Predicted effects of single substitutions in a minibinder against a bacterial nucleotidyl transferase domain

The target is a bacterial polymerase nucleotidyl transferase domain-containing protein, possibly represented here by just one domain. Its site combines helices, loops and a strand with accessible backbone. The binder is a 72-residue minibinder. All structures and binding outcomes here are computed, and none is measured experimentally.

Target sequence: MINIEKLKEDIINRLKPLDLEQIILFGSYAYGTPTKDSDIDLYVVTKDDYIPQSYRENIDIKLKVSRAIKDLQKIIPIDTITHTKAMNKKFIQMGSMFSKEILNKGIQIYG

Starting binder sequence: YTEEEIKEMVRYTLSLDPKKPDFQPENIISIKVTQDGNIYEAIAYFKAGRVILEFLEDENGKLVLMFLLVRR

Predicted structure:
């Protein structure tokens, strides 16, 4: 049995030191329909206002976030999308299915 | 970018995160690539589930990984 409110606190506490712009919970845990096989889905925006200059830099930003919650991922699957503020603006402009899902159905848990 | 170039980028991306052992490139069953303008979507299929990736080709021709999601 997952205590979602405790898990949110644990996630926020591990991610606070990264000085993030916002964290949005999306997916089945945001809509109140999770199964035991469901991932925790997080959309994370850093305060950086630039597009990463290389593919490796982009990946490294994402890995910093996932490493900060690595111990929680041993208990429950957590999947993260990580954007800088500049990437977030591009993501919104793309108007993709995932962009709309996060903005319309997601729950901001930090920021 | 060609379909094979996108597939290679998918493999490279997956190899950069060793903490997902079930979703390493050697475990890929197949990759589907679709393109809409400067956006490429790839779905990599595995026994354990699938990984969905989206890439944006920027104005300089560079690919930017916009997201990677695991679905079991």
């Amino acid at each position: 049995m997952i205590n979602i409110e405790k898990l949110k606190e644990d996630i926020i506490n591990r991610l606070k030191p990264l000085d993030l712009e916002q964290i949005i919970l999306f997916g089945s845990y945001a809509y109140g329909t999770p199964t035991k096989d469901s991932d925790i889905d997080l959309y994370v925006v850093t305060k950086d206002d630039y597009i990463p200059q290389s593919y490796r830099e982009n990946i490294d930003i994402k890995l910093k976030v996932s490493r900060a919650i690595k111990d929680l991922q041993k208990i429950i699957p957590i999947d993260t999308i990580t954007h800088t503020k500049a990437m977030n603006k591009k993501f919104i402009q793309m108007g993709s299915m995932f962009s709309k899902e996060i903005l319309n159905k997601g729950i901001q848990i930090y920021g | 970018y060609t379909e094979e170039e996108i597939k290679e980028m998918v493999r490279y991306t997956l190899s950069l995160d060793p903490k997902k052992p079930d979703f390493q490139p050697e475990n890929i069953i197949s990759i589907k690539v679709t393109q809409d303008g400067n956006i490429y979507e790839a779905i990599a299929y595995f026994k354990a589930g699938r990984v969905i990736l989206e890439f944006l080709e920027d104005e300089n021709g560079k690919l930017v990984l916009m997201f990677l999601l695991v679905r079991r």

At the start, the binder's first helix lies against target Tyr55 and Ile59, while its fourth strand runs along target Asp79 to His83 and meets Phe91, Met94 and Phe98. Each trial makes one change to the parent, the best binder so far, and only improvements are carried forward.

The change p.Met66Ile lowers the binder's predicted affinity. In the parent, Met66 on the fourth strand makes a backbone hydrogen bond to target His83 and rests against Phe91 and Met94. The variant cannot be placed reliably, so it is only an inference that the shorter, β-branched isoleucine fits this surface poorly.

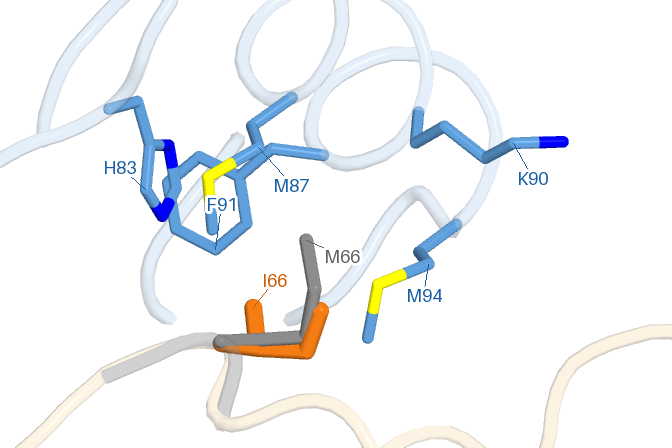
p.Met66Ile is laid onto the parent's pose, with the old side chain gray, the new one orange and target His83, Met87, Lys90, Phe91 and Met94 blue. Here and below, any dashes link polar atoms that lie close in one sampled model; a bond that most other predictions lack is treated as absent in the text.

The p.Leu65Ile variant is predicted to bind about as strongly as the parent. Both isomers at this fourth-strand position contact target Tyr55 and form a backbone hydrogen bond to target Asn58, which probably explains the tolerance.

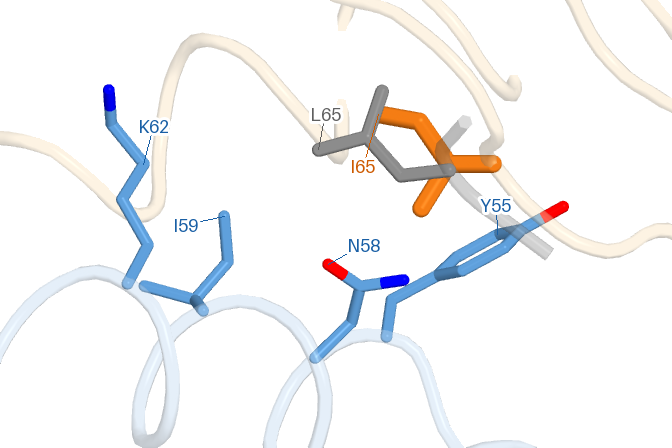
p.Leu65Ile is shown with target Tyr55, Asn58, Ile59 and Lys62.

With p.Met66Tyr, modelled binding is essentially no different. Tyrosine keeps methionine's contacts and adds packing against target His83, Met87 and Lys90. The site appears to have room for an aromatic ring, although the extra contact brings no evident benefit.

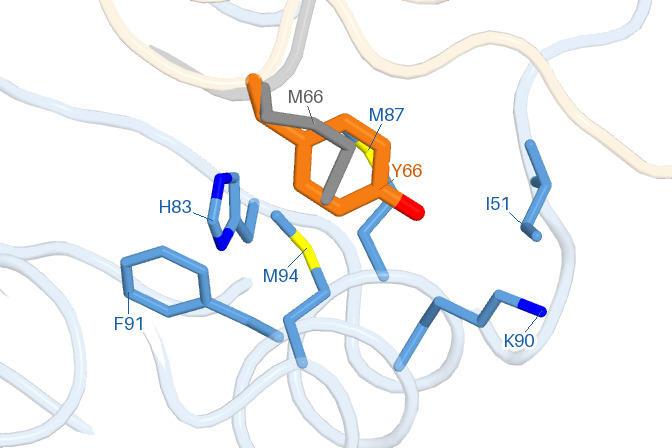
p.Met66Tyr is shown with target Ile51, His83, Met87, Lys90, Phe91 and Met94.

The change p.Glu54Thr leaves predicted affinity about the same. Glu54, on the binder's third strand, only grazes target Met94 and Ser96, and threonine only grazes Met94. The position seems to contribute little in this parent.

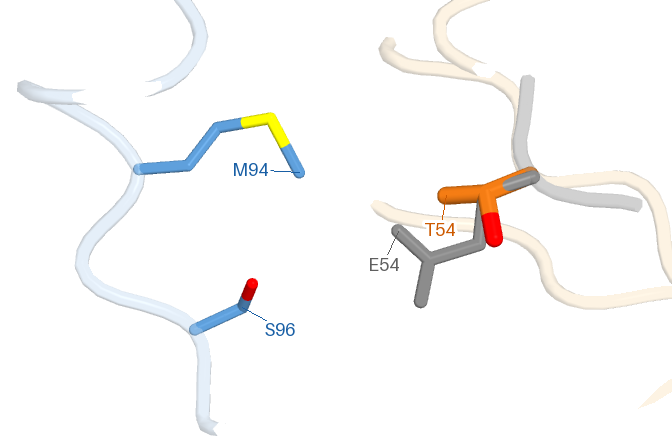
p.Glu54Thr is shown with target Met94 and Ser96.

In the model, the p.Leu56Glu variant seems to bind about as well as the parent. This third-strand residue exchanges packing against target Lys90 for a salt bridge to it. Lysine offers both a hydrocarbon stem and a charged tip, so the two interactions may be of similar value.

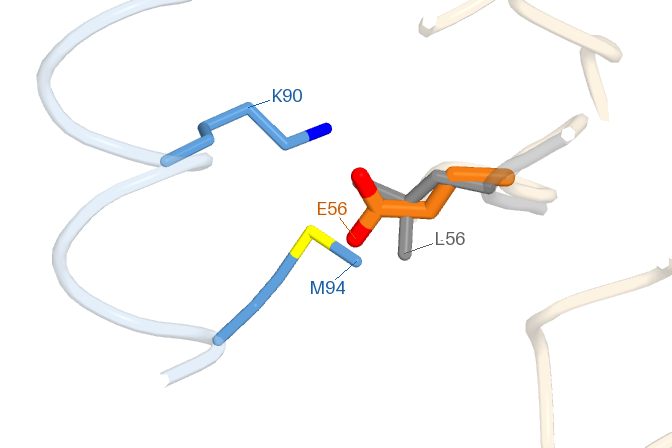
p.Leu56Glu is shown with target Lys90 and Met94.

The change p.Tyr12Glu makes little difference to computed binding. Tyr12, in the binder's first helix, lies against target Tyr55, whereas glutamate finds no lasting partner. New contacts from binder Leu16 to target Tyr55 and from binder Glu59 to target Lys90 may compensate.

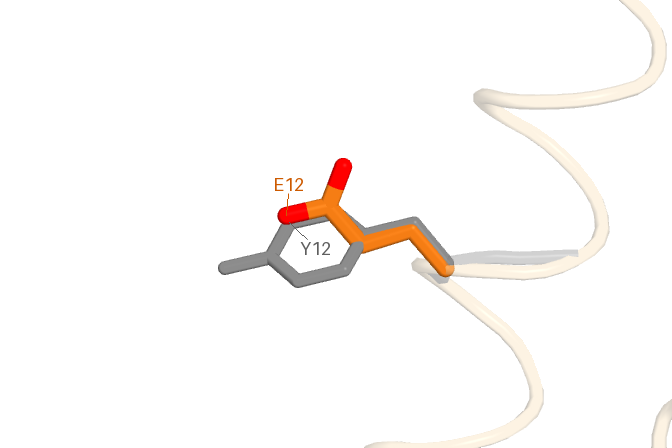
p.Tyr12Glu is shown with the parent laid onto the new pose and no target residue near enough to draw.

Introducing p.Leu16Ser keeps expected affinity roughly unchanged. Leucine at this first-helix position rests on target Ile59, which the small, polar serine scarcely reaches. That hydrophobic contact appears dispensable in this parent.

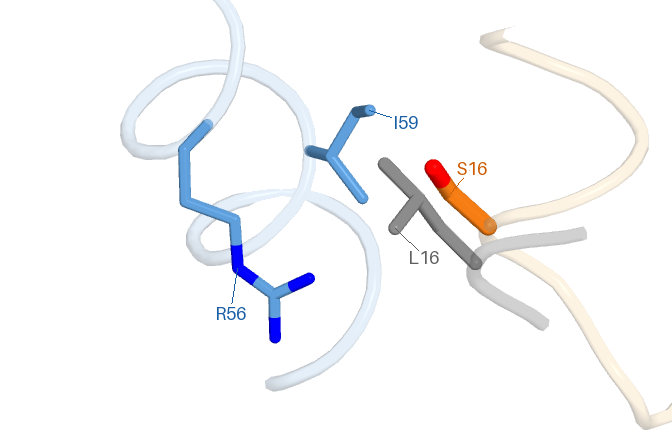
p.Leu16Ser is shown with target Arg56 and Ile59.

The p.Val70Tyr variant is predicted to bind more strongly than the parent and replaces it. This fourth-strand residue keeps its backbone hydrogen bond to target Asp79, and the larger side chain now also packs against that residue. Elsewhere, binder Leu16 gains contact with target Tyr55 and a backbone hydrogen bond to Arg56, while binder Thr13 loses its hydrogen bond to target Tyr55. The benefit may come from the ring itself or from this wider resettling.

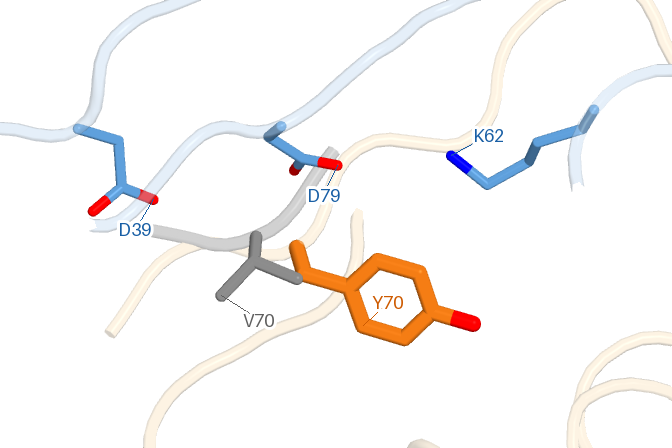
p.Val70Tyr is shown with target Asp39, Lys62 and Asp79.

The change p.Glu54Lys makes predicted binding weaker. In the new parent, Glu54 touches target Met94 and hydrogen-bonds to Ser96, while lysine holds no stable contact. Backbone hydrogen bonds to target Tyr55 and Arg56 also disappear, suggesting that the charge reversal disturbs more than its immediate surroundings.

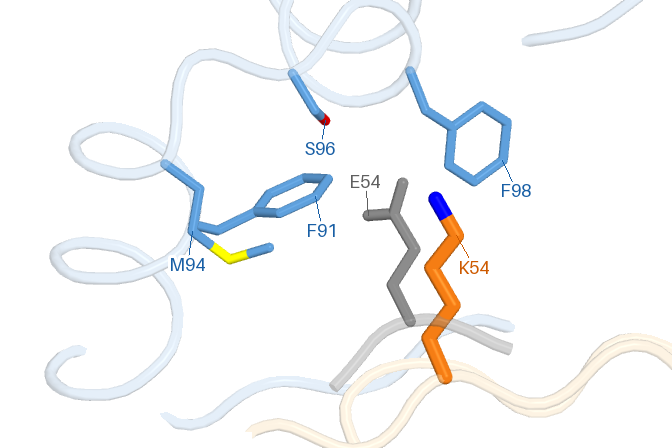
p.Glu54Lys is shown with target Phe91, Met94, Ser96 and Phe98.

The effect of p.Leu16Glu is to lower computed affinity. Binder Leu16 now sits against target Tyr55, Arg56 and Ile59, with a backbone hydrogen bond to Arg56. Glutamate forms a salt bridge with Arg56 but retains only the Ile59 packing. The charge pair apparently does not repay the lost fit.

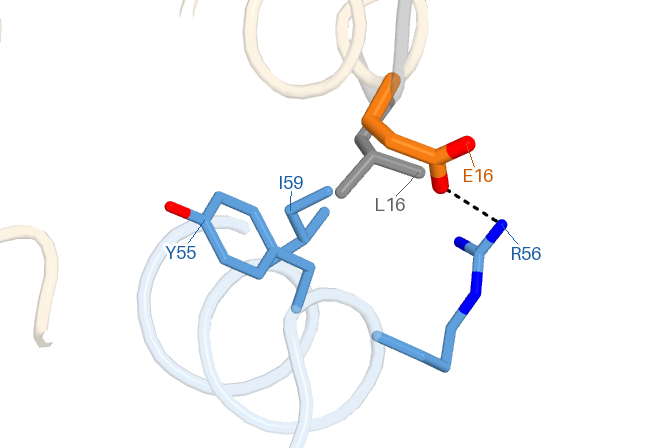
p.Leu16Glu is shown with target Tyr55, Arg56 and Ile59.

The p.Tyr12Trp variant is expected to bind less strongly than the parent. Either ring contacts target Tyr55, so the local contacts do not explain the result. The bulkier indole may shift the helix, since binder Leu16 loses its backbone hydrogen bond to target Arg56.

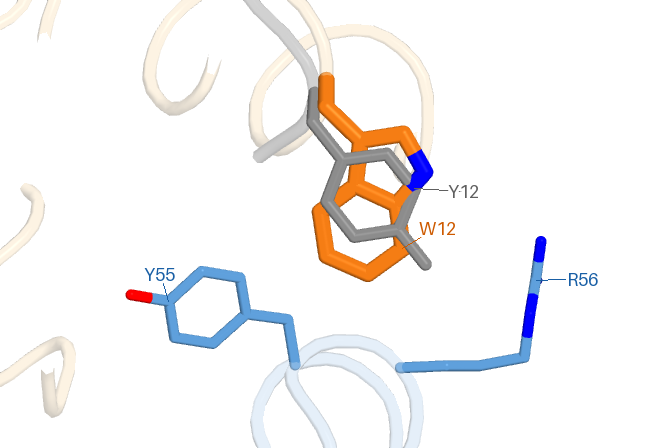
p.Tyr12Trp is shown with target Tyr55 and Arg56.

The change p.Leu65Val weakens modelled binding. Valine still touches target Tyr55, but the backbone hydrogen bond to target Asn58 is lost. Binder Leu16 also parts from target Arg56, and binder Phe55 from target Tyr55. A shorter, β-branched side chain may seat this region less well.

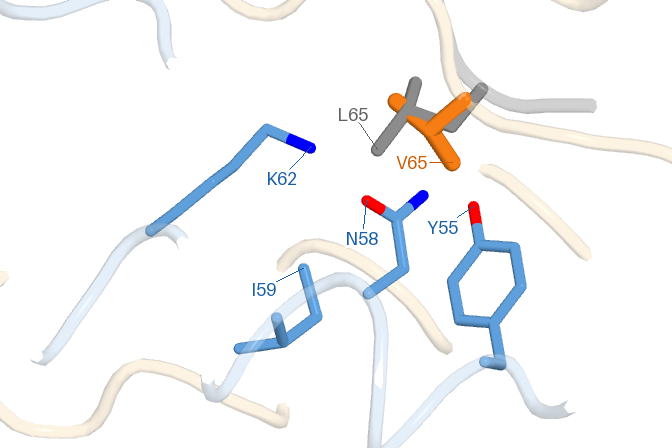
p.Leu65Val is shown with target Tyr55, Asn58, Ile59 and Lys62.

Introducing p.Met66Ala sharply lowers predicted affinity. The parent's methionine lies among target Met87, Lys90, Phe91 and Met94, with its backbone bonded to His83. The variant's position on the target is uncertain, but a methyl group probably leaves much of this largely hydrophobic pocket empty.

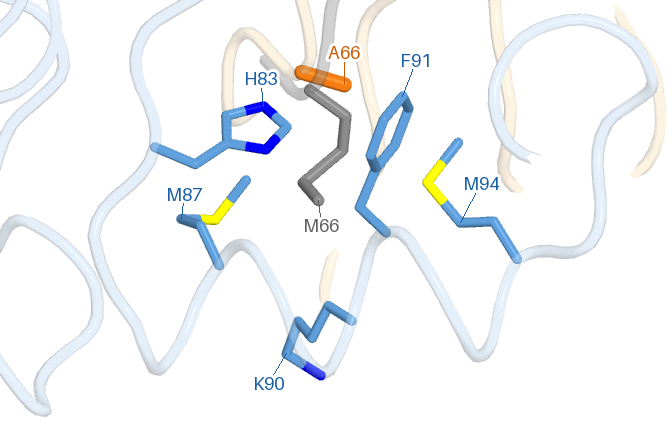
p.Met66Ala is shown with target His83, Met87, Lys90, Phe91 and Met94.

The p.Leu56Asp variant roughly matches the parent in predicted binding. Aspartate preserves leucine's contacts with target Lys90 and Met94 and adds a salt bridge to Lys90. As with glutamate, the cost of stripping water from the charges may cancel their attraction.

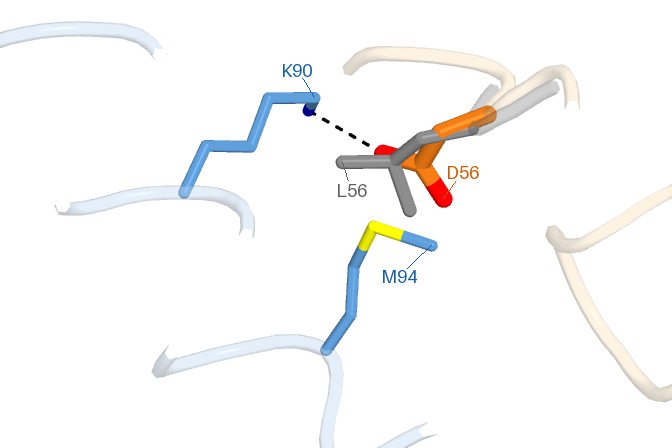
p.Leu56Asp is shown with target Lys90 and Met94.

Repeated in the parent carrying Tyr70, p.Leu65Ile makes computed binding weaker. Contact with target Tyr55 persists, but this time the backbone hydrogen bond to target Asn58 is lost, as are those to target Arg56 and Asp79. Across the variants at this position, the outcome tracks the Asn58 bond, which suggests that β-branching is tolerated only where the backbone stays in place.

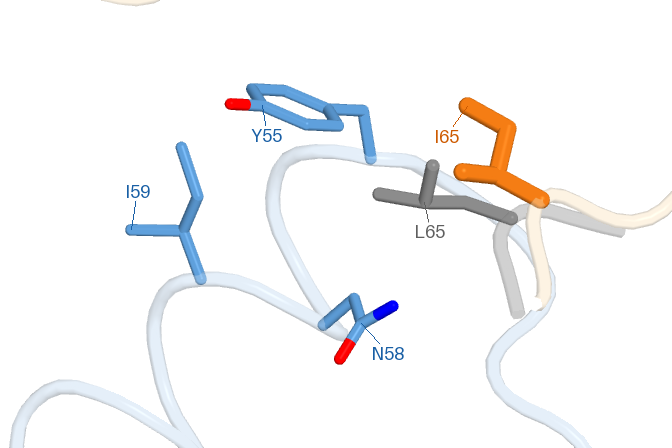
p.Leu65Ile is shown with target Tyr55, Asn58 and Ile59.

The change p.Leu16Asp reduces expected affinity. Aspartate keeps contact with target Ile59 but gives up Tyr55 and Arg56, and binder Leu65 detaches from target Tyr55 and Asn58. Both acidic replacements thus point to a preference for nonpolar packing here in this parent.

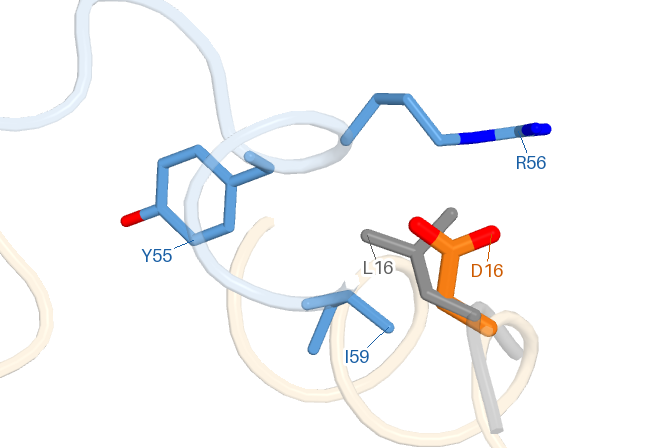
p.Leu16Asp is shown with target Tyr55, Arg56 and Ile59.

The p.Lys19Asp variant is predicted to bind far more strongly than the parent and is carried forward. Lys19, in a binder loop, places a positive charge near target Lys70. Aspartate instead forms a salt bridge with target Arg67, and binder Asp17 gains one with target Lys62. Replacing repulsion with attraction along this basic helix probably accounts for the large effect.

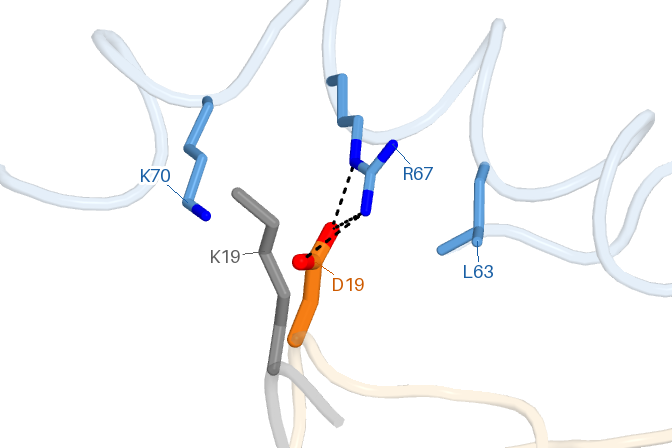
p.Lys19Asp is shown with target Leu63, Arg67 and Lys70.

The change p.Phe67Val makes modelled binding stronger, and the variant becomes the parent. Valine at this fourth-strand position reaches the same target residues as phenylalanine: Ile81, Phe91 and Phe98. Binder Leu69 gains contact with target Phe98, and binder Val64 with target Ile51, although the salt bridge from binder Asp17 is lost. The smaller side chain, well suited to a strand, may let its neighbors settle closer.

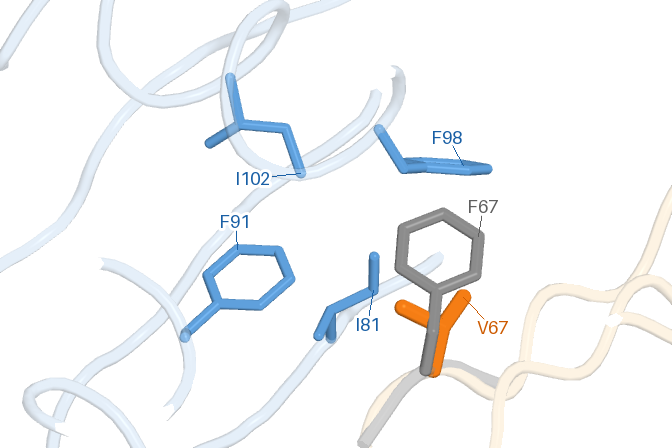
p.Phe67Val is shown with target Ile81, Phe91, Phe98 and Ile102.

Introducing p.Glu54Leu leaves predicted affinity about unchanged, so the parent is retained. Leucine cannot make glutamate's hydrogen bond to target Ser96 but still lies against target Phe98. That hydrogen bond appears unnecessary when packing is maintained.

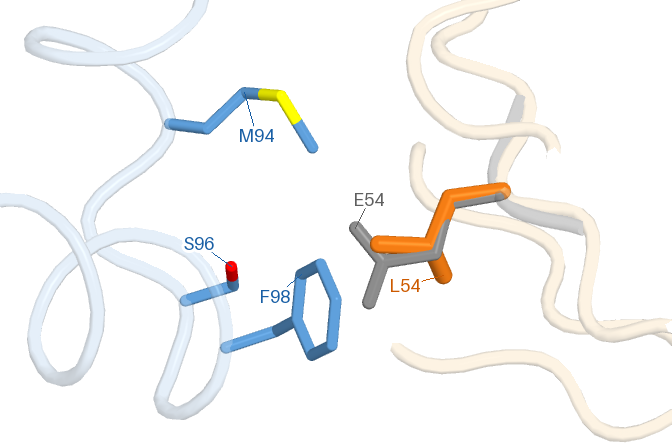
p.Glu54Leu is shown with target Met94, Ser96 and Phe98.

The best design in the series combines p.Val70Tyr, p.Lys19Asp and p.Phe67Val. It is predicted to bind far more strongly than the start, and its interface is modelled with confidence.

Final binder sequence: YTEEEIKEMVRYTLSLDPDKPDFQPENIISIKVTQDGNIYEAIAYFKAGRVILEFLEDENGKLVLMVLLYRR

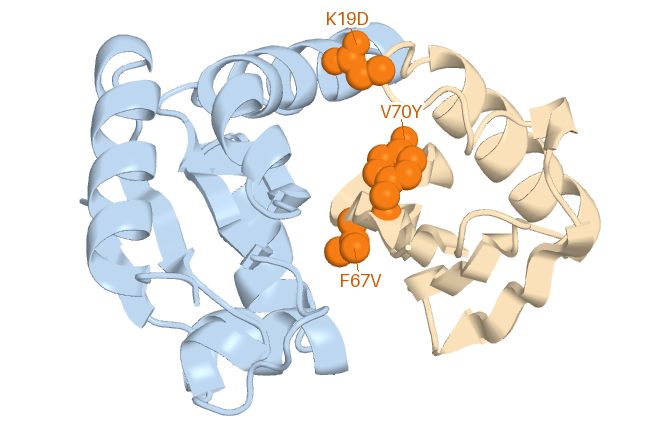
The final complex is shown with the target pale blue, the binder pale orange and the side chains that differ from the start as orange spheres.

Against this target, the predictions favor a binder strand anchored by backbone hydrogen bonds from positions 65, 66 and 70 to target Asn58, His83 and Asp79, respectively. Along it they favor leucine at 65, a long side chain such as methionine or tyrosine at 66, and compact valine over phenylalanine at 67. Tyrosine is preferred to valine at 70, although its packing against target Asp79 does not persist in the final model. Binder Arg71, which no trial varies, pairs with target Asp39, Asp41 and Asp79.

Beyond that strand, the predictions favor an acidic residue at binder position 19, facing target Arg67, and leucine at 16, against target Tyr55, Arg56 and Ile59. Binder position 56 accepts leucine or either acid, and 54 accepts glutamate, threonine or leucine in the parents tested. The predictions argue against lysine at 19 or 54, alanine or isoleucine at 66 and, with binder Tyr70 present, tryptophan at 12, acids at 16 and β-branched residues at 65.